Substitutions in a nanobody against a DUF2190 family protein

The target is a DUF2190 family protein, or possibly one domain of it.

Target sequence: MSVRPTFTSGDVFTAANANILATSIVALNAQAGTAYTAALTDVGKLVNFTSSSAVVFTIPASGTVAFAVGDQINVYQSGSGQVTITPAATVTIRSAGSKLKTNAQYAVATCIKIATDEWIALGNLSA

Starting nanobody: DVQLVESGGGLVQPGGSLRLSCAYSGSISGFMKVDWYRQAPGKERELVAGIAMHDDGAADSTNYADSVKGRFTISRDSAKNTVYLQMNSLKPEDTAVYYCNAFVLTSSSQRHYWGQGTQVTVSS

Predicted structure:
Amino acid sequence: MSVRPTFTSGDVFTAANANILATSIVALNAQAGTAYTAALTDVGKLVNFTSSSAVVFTIPASGTVAFAVGDQINVYQSGSGQVTITPAATVTIRSAGSKLKTNAQYAVATCIKIATDEWIALGNLSA
Amino acid sequence: DVQLVESGGGLVQPGGSLRLSCAYSGSISGFMKVDWYRQAPGKERELVAGIAMHDDGAADSTNYADSVKGRFTISRDSAKNTVYLQMNSLKPEDTAVYYCNAFVLTSSSQRHYWGQGTQVTVSS
């Protein structure tokens, strides 16, 4: 689901649209489990992985969750468990040096969709 | 390269159980996540369950689609290089071809591998 409304002259400005604009700052999504798959509601937000056990974060296929090109999702490892960013089948995640794991507690990384089933990952990552 | 072979499919009545196996072979170093997908006739392939085997010895991470939580359990036997999907309380809507997929991440590469699929049919 896109969080960016569009308007034309004469449109009614709804409370729903006003609330989208009011919440356009980075919000946190705390996840205590060891597995999580990105959802449309994560766009523009930070997924905060709190687990002390190793975590897998999955980027789903475009046919499963229809992210728009340019959508980004931030990943934060607040717990001691290393987060591995993984692609679902058919998805490619490009990262310099094939680095898809958080490199330390408090690491932050960003995943950006750049084409159908193609994402990049950048930030505090290790191989 | 990694090769995957599924087995354990068959015909079962509603309420019944099956255990699917995904045997993997080949050189495996690094992180591996094995996912079960299913595809019913005329439908898109969907993720059913996954298990991540972390390369630092950490406990496995598992995930399930909402439609199978509480009924299906994914597990592994590392001595046999096999991932299992225990399917209980089967319903007609679980009828599909089930595929395993492995994502393998090493320091220099990342790759997906697919099995050939195994048919599961739930019908009275």

The site spans the target's strand residues Val56, Thr84, Thr86, Pro87, Ile93, Leu100 and Lys101, and loops carrying Thr34, Ala54 and Ala88 to Val91. The nanobody meets it with its framework and all three binding loops, the CDRs. Numbering is sequential along each chain.

All structures and outcomes come from comparing computed models of the interface, and none is measured. Each candidate is built on and compared with the reference, the best design so far.

Candidate 1. Asp55Asn in CDR2 and Phe103Tyr in CDR3 make the modelled interaction much weaker. In the reference, Asp55 forms a salt bridge with target Lys101, and Phe103 rests on target Thr86 and Pro87. The candidate has no reliable pose, and either the lost charge or the added hydroxyl could be responsible.

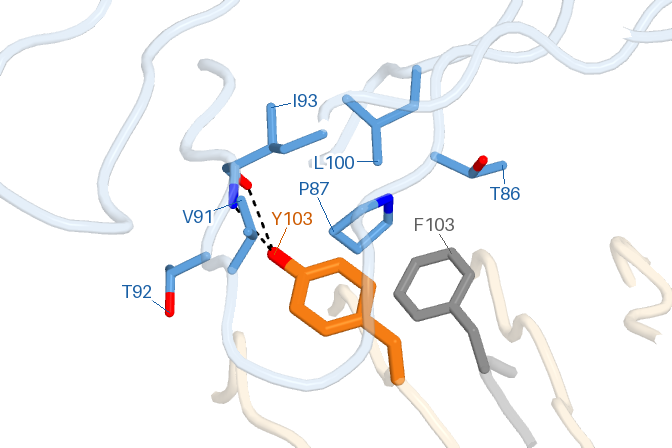
Phe103Tyr near target Thr86, Pro87 and Leu100, with the old side chain gray, the new one orange and target residues blue. Dashes in these pictures mark polar contacts in a single prediction; the text counts only contacts that most of the models share.

Candidate 2. Lys33Arg in CDR1 and Ala58Ser in CDR2 leave predicted affinity about level. Arg33 trades lysine's packing on target Val56 for hydrogen bonds to Thr58, Thr86 and the Pro87 backbone. Ser58 settles against target Ala54, which alanine only grazes. The added contacts bring no net gain, and the starting design remains the reference.

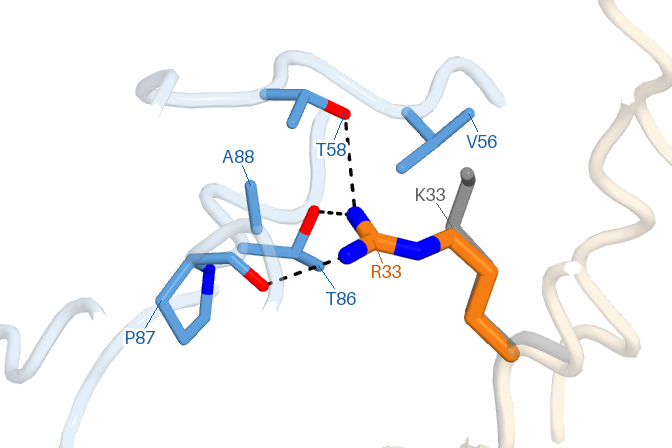
Lys33Arg with target Val56, Thr58, Thr86 and Pro87.

Candidate 3. With Ala58Trp in CDR2 and His112Gln in CDR3, predicted affinity increases. Trp58 spreads over target Ser53, Ala54 and Gly81. Gln112 gives up histidine's packing on target Pro87, keeps the hydrogen bond to the Ala88 backbone and adds one to the Val91 backbone. A flexible amide plausibly suits this loop, though neither substitution is isolated. Both enter the reference.

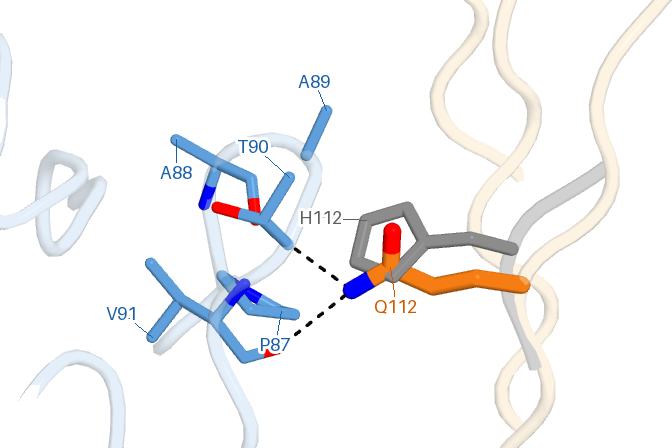
His112Gln with target Pro87, Ala88 and Val91.

Candidate 4. His54Met in CDR2 comes out far behind in the prediction. The histidine lies against target Ala54 and Val55, whereas the methionine variant cannot be placed with confidence. A flexible chain may be a poor replacement for the flat, polar ring.

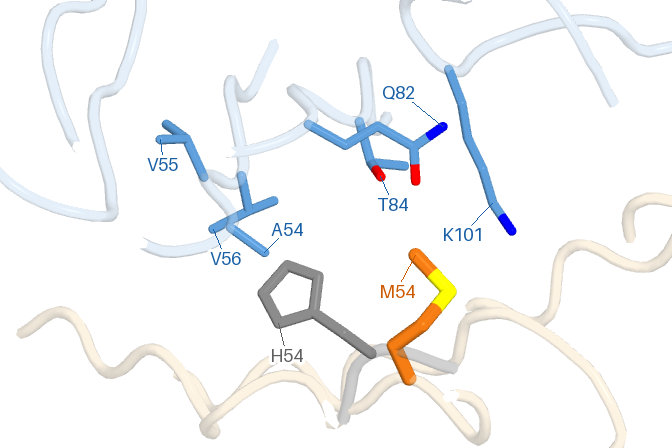
His54Met overlaid on the reference, near target Ala54, Val55 and Val56.

Candidate 5. Lys33Glu in CDR1 and Phe103Leu in CDR3 sharply decrease predicted affinity. The reference has Lys33 on target Val56 and Phe103 on Thr86 and Pro87, but no dependable pose survives here. A charge reversal and the loss of a ring arrive together, so their effects cannot be separated.

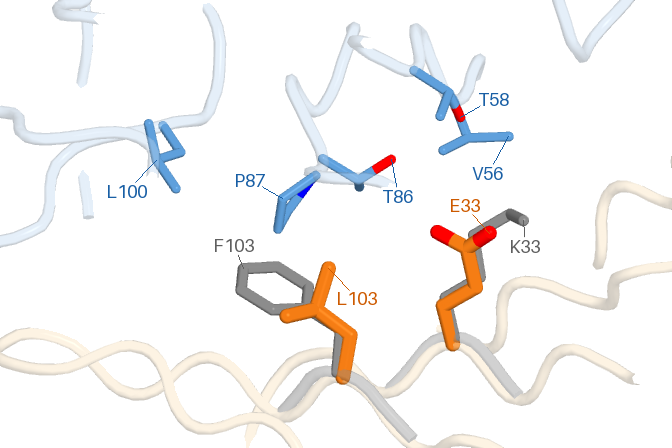
Phe103Leu and Lys33Glu overlaid on the reference, near target Val56, Thr86 and Pro87.

Candidate 6. Phe103Lys alone makes the modelled interaction far weaker, and the pose becomes uncertain. The methyl group of target Thr86 and the ring of Pro87 offer a largely nonpolar surface, which probably suits phenylalanine better than a charged chain.

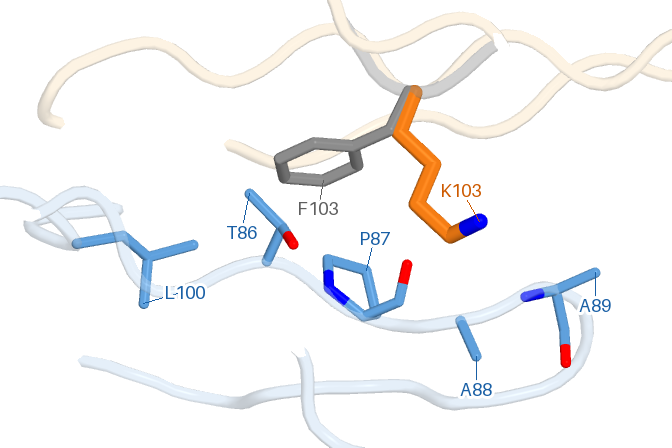
Phe103Lys overlaid on the reference, near target Thr86 and Pro87.

Candidate 7. Asp56His in CDR2 causes a large decrease in predicted affinity, with no convincing placement. Asp56 has no persistent contact with the target, so the contacts do not explain this. It may help shape the loop that carries His54 and Asp55.

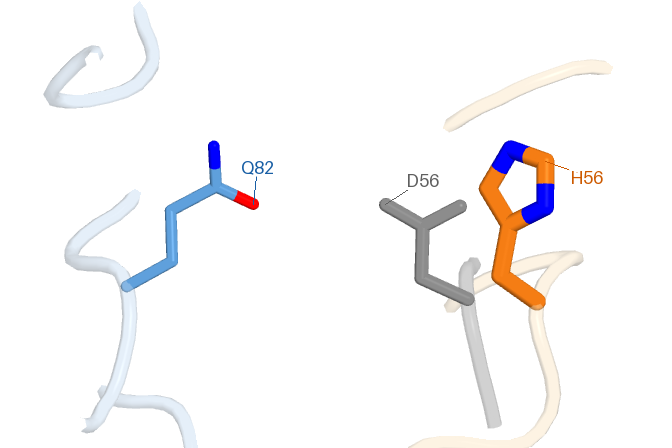
Asp56His overlaid on the reference, near target Gln82.

Candidate 8. Phe31Tyr in CDR1 falls far behind in the prediction. Phe31 sits on target Thr84 and Thr86, and one added hydroxyl leaves the complex without a trustworthy pose. There may be no room or hydrogen-bond partner at the ring's tip.

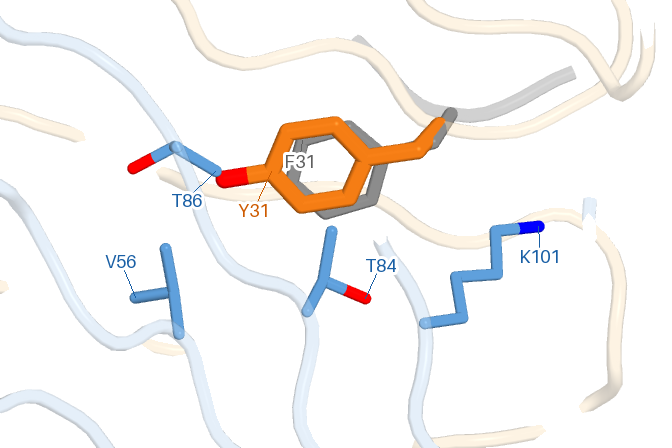
Phe31Tyr overlaid on the reference, near target Val56, Thr84 and Thr86.

Candidate 9. Phe103Tyr and Ser109Pro, both in CDR3, greatly weaken the modelled interaction. Phe103 covers target Thr86 and Pro87, while Ser109 only brushes Ser98. As in candidate 1, a Tyr103 variant has no reliable pose. This casts suspicion on tyrosine, but proline could also distort the loop.

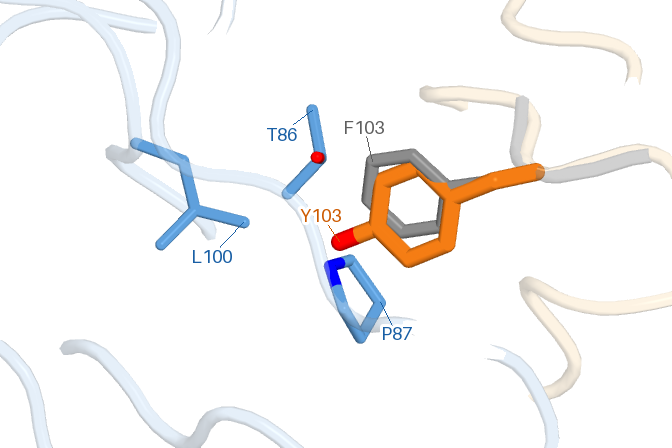
Phe103Tyr overlaid on the reference, near target Thr86, Pro87 and Leu100.

Candidate 10. For Ala52Val in CDR2, predicted affinity decreases steeply. Alanine's methyl group touches target Val56, and the valine variant finds no settled position. The space probably cannot take a branched side chain.

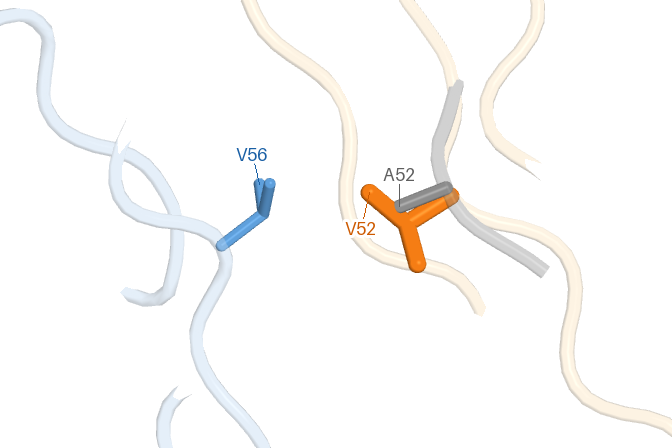
Ala52Val overlaid on the reference, near target Val56.

Candidate 11. Phe103Leu and Ser109Asn in CDR3 come out behind in the prediction. Leu103 still lies on target Thr86 and Pro87, and Asn109 skims Ser98 as serine does, but the nanobody's Leu105 loses its packing on target Lys101. Leucine may support the loop less well than phenylalanine. Since it can retain a pose, Lys33Glu probably contributes to the larger loss in candidate 5.

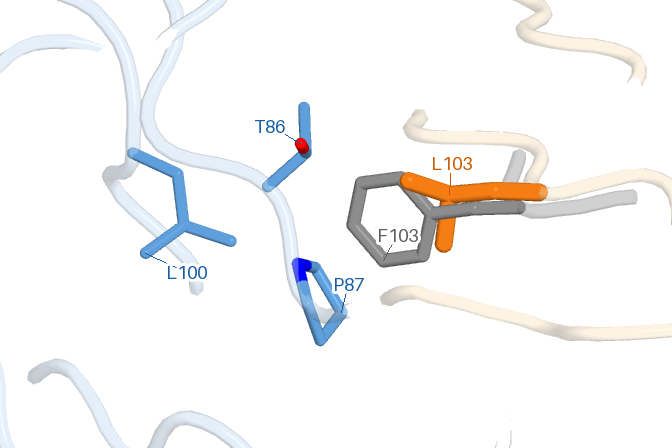
Phe103Leu with target Thr86, Pro87 and Leu100.

Candidate 12. Trp58Ser in CDR2 makes the modelled interaction stronger. Serine keeps the contact with target Ala54 and gives up Ser53 and Gly81. Elsewhere, the nanobody's Phe31 gains packing on target Val56, and framework Ser61 gains a hydrogen bond to target Thr34. The smaller residue may let its neighbours seat better, which also suggests that Gln112 drives the gain in candidate 3. Ser58 joins Gln112 in the reference.

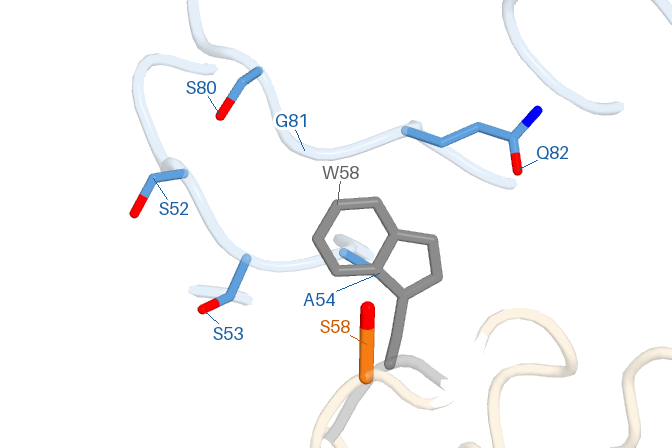
Trp58Ser with target Ser53, Ala54 and Gly81.

Candidate 13. With Ser58Asn in CDR2 and Ser109Val in CDR3, predicted affinity decreases. Asn58 stays against target Ala54 and adds a hydrogen bond to its backbone, but Val109 loses serine's faint contact with target Ser98. The nanobody's Phe31 also leaves target Val56. That fits a preference for a small residue at 58, although valine could contribute.

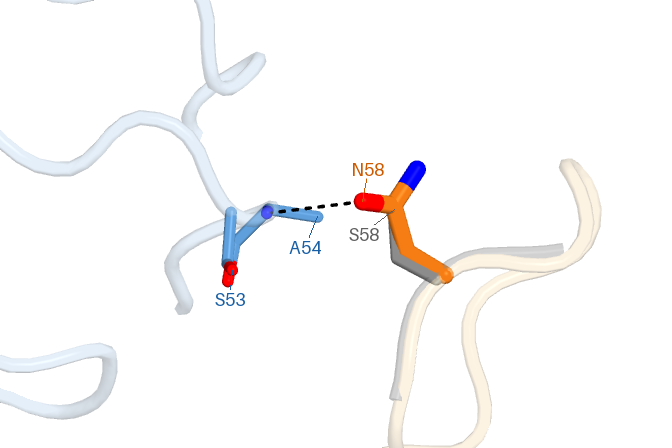
Ser58Asn with target Ser53 and Ala54.

Candidate 14. Ser108Ile and Gln110Gly in CDR3 make the modelled interaction much weaker. Ser108 lightly touches target Ser98, and Gln110 hydrogen-bonds to the Ile93 backbone; neither replacement holds a lasting contact. The nanobody shifts, losing the packing of Ser58 on target Ala54 and the Ser61 bond to Thr34. Removing the glutamine anchor is a plausible cause, but is not isolated.

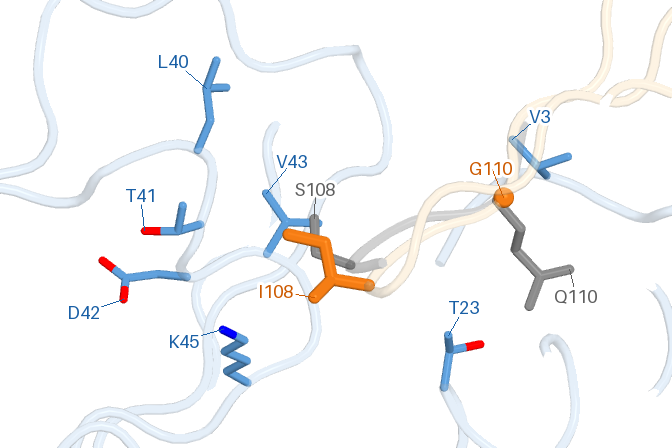
Ser108Ile and Gln110Gly with the reference overlaid, near target Leu40, Thr41, Asp42 and Val43.

Candidate 15. Phe31Leu in CDR1 and Gln110Trp in CDR3 come out far behind in the prediction, with no credible pose. One removes the ring that covers target Val56, Thr84 and Thr86. The other puts a bulky ring in place of the amide bonded to the Ile93 backbone. Either could account for the loss.

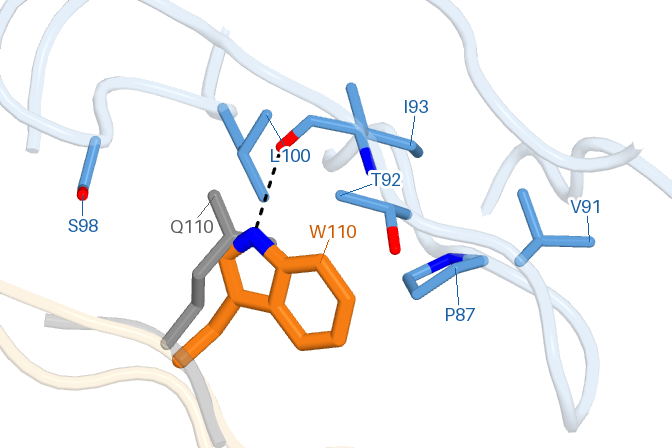
Gln110Trp near target Ile93, Ser98 and Leu100.

Candidate 16. Phe103Asn and Leu105Val in CDR3 strongly decrease predicted affinity and leave the placement unresolved. Polar asparagine replaces the ring on target Thr86 and Pro87, while valine shortens the side chain that reaches Leu100 and Lys101. Both probably reduce nonpolar packing, in unknown shares.

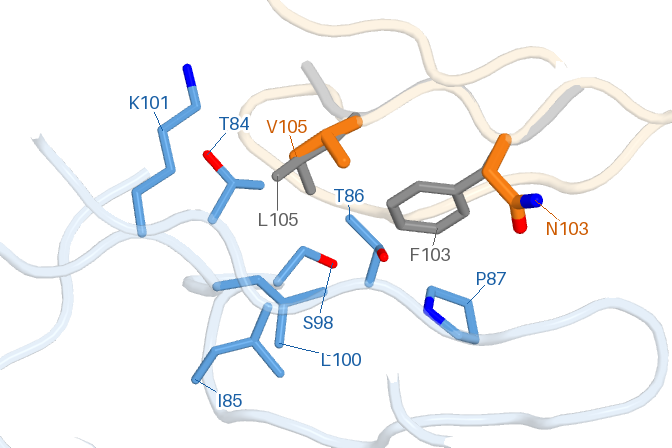
Leu105Val and Phe103Asn overlaid on the reference, near target Thr86, Pro87, Leu100 and Lys101.

Candidate 17. Phe31Ile in CDR1 weakens the modelled interaction by a wide margin. Isoleucine keeps none of the ring's contacts with target Val56, Thr84 and Thr86. The nanobody's Met32, His54 and Gln110 gain packing on target Thr84, Val56 and Leu100 respectively, while its Lys33, Ser58 and Ser61 lose packing on Val56, Ala54 and Thr34. Hydrophobicity alone appears insufficient here, and the flat ring probably matters.

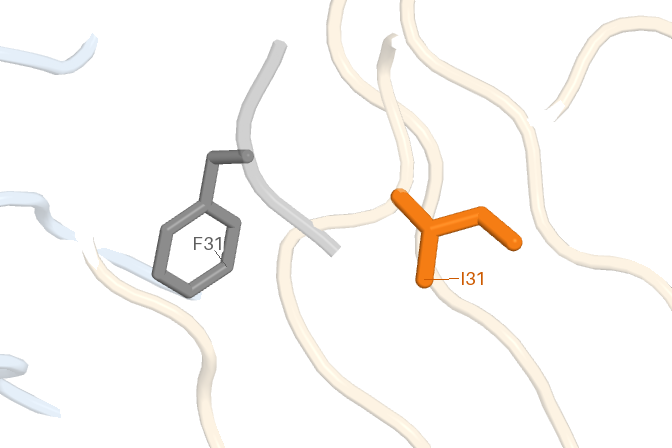
Phe31Ile with the reference overlaid and no target residue near enough to be drawn.

The best design is candidate 12, which differs from the start by Ala58Ser and His112Gln. It comes out ahead of the start in the prediction, and its interface is modelled with confidence.

Final sequence: DVQLVESGGGLVQPGGSLRLSCAYSGSISGFMKVDWYRQAPGKERELVAGIAMHDDGSADSTNYADSVKGRFTISRDSAKNTVYLQMNSLKPEDTAVYYCNAFVLTSSSQRQYWGQGTQVTVSS

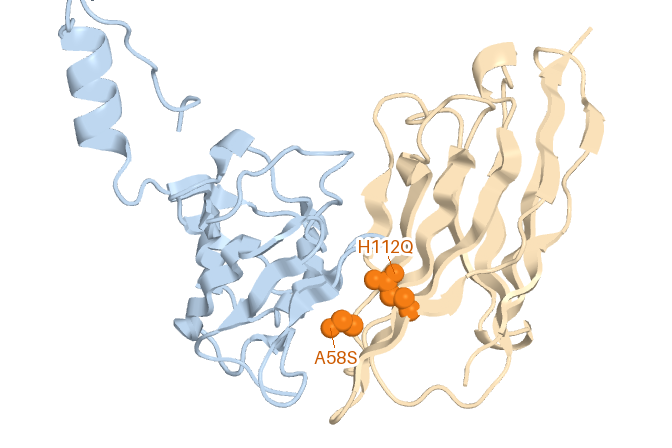
The final complex, with the target pale blue, the nanobody pale orange and the side chains that differ from the start as orange spheres.

The predictions favor nonpolar packing on the target's strands: Phe31 over Val56, Thr84 and Thr86, Phe103 over Thr86 and Pro87, and Leu105 against Leu100 and Lys101. Beside target Ala54 to Val56, they favor a small Ala52, the His54 ring and a compact Ser58, with lysine or arginine at nanobody position 33.

Polar contacts surround this packing. Gln110 and Gln112 offer amides to the target backbone at Ile93, Ala88 and Val91, and Asp55 pairs with target Lys101, though none of these positions is tested alone. Framework Tyr37 and Trp114 on target Ala89, and Ser61 at Thr34 and Ala54, complete the interface and are never varied.

The predictions argue against replacing either phenylalanine, even with tyrosine, against added bulk at 52 or 58, and against disturbing His54 or Asp56. They also caution against choosing a side chain just because it makes more contacts, since a better fit for its neighbours can count for more.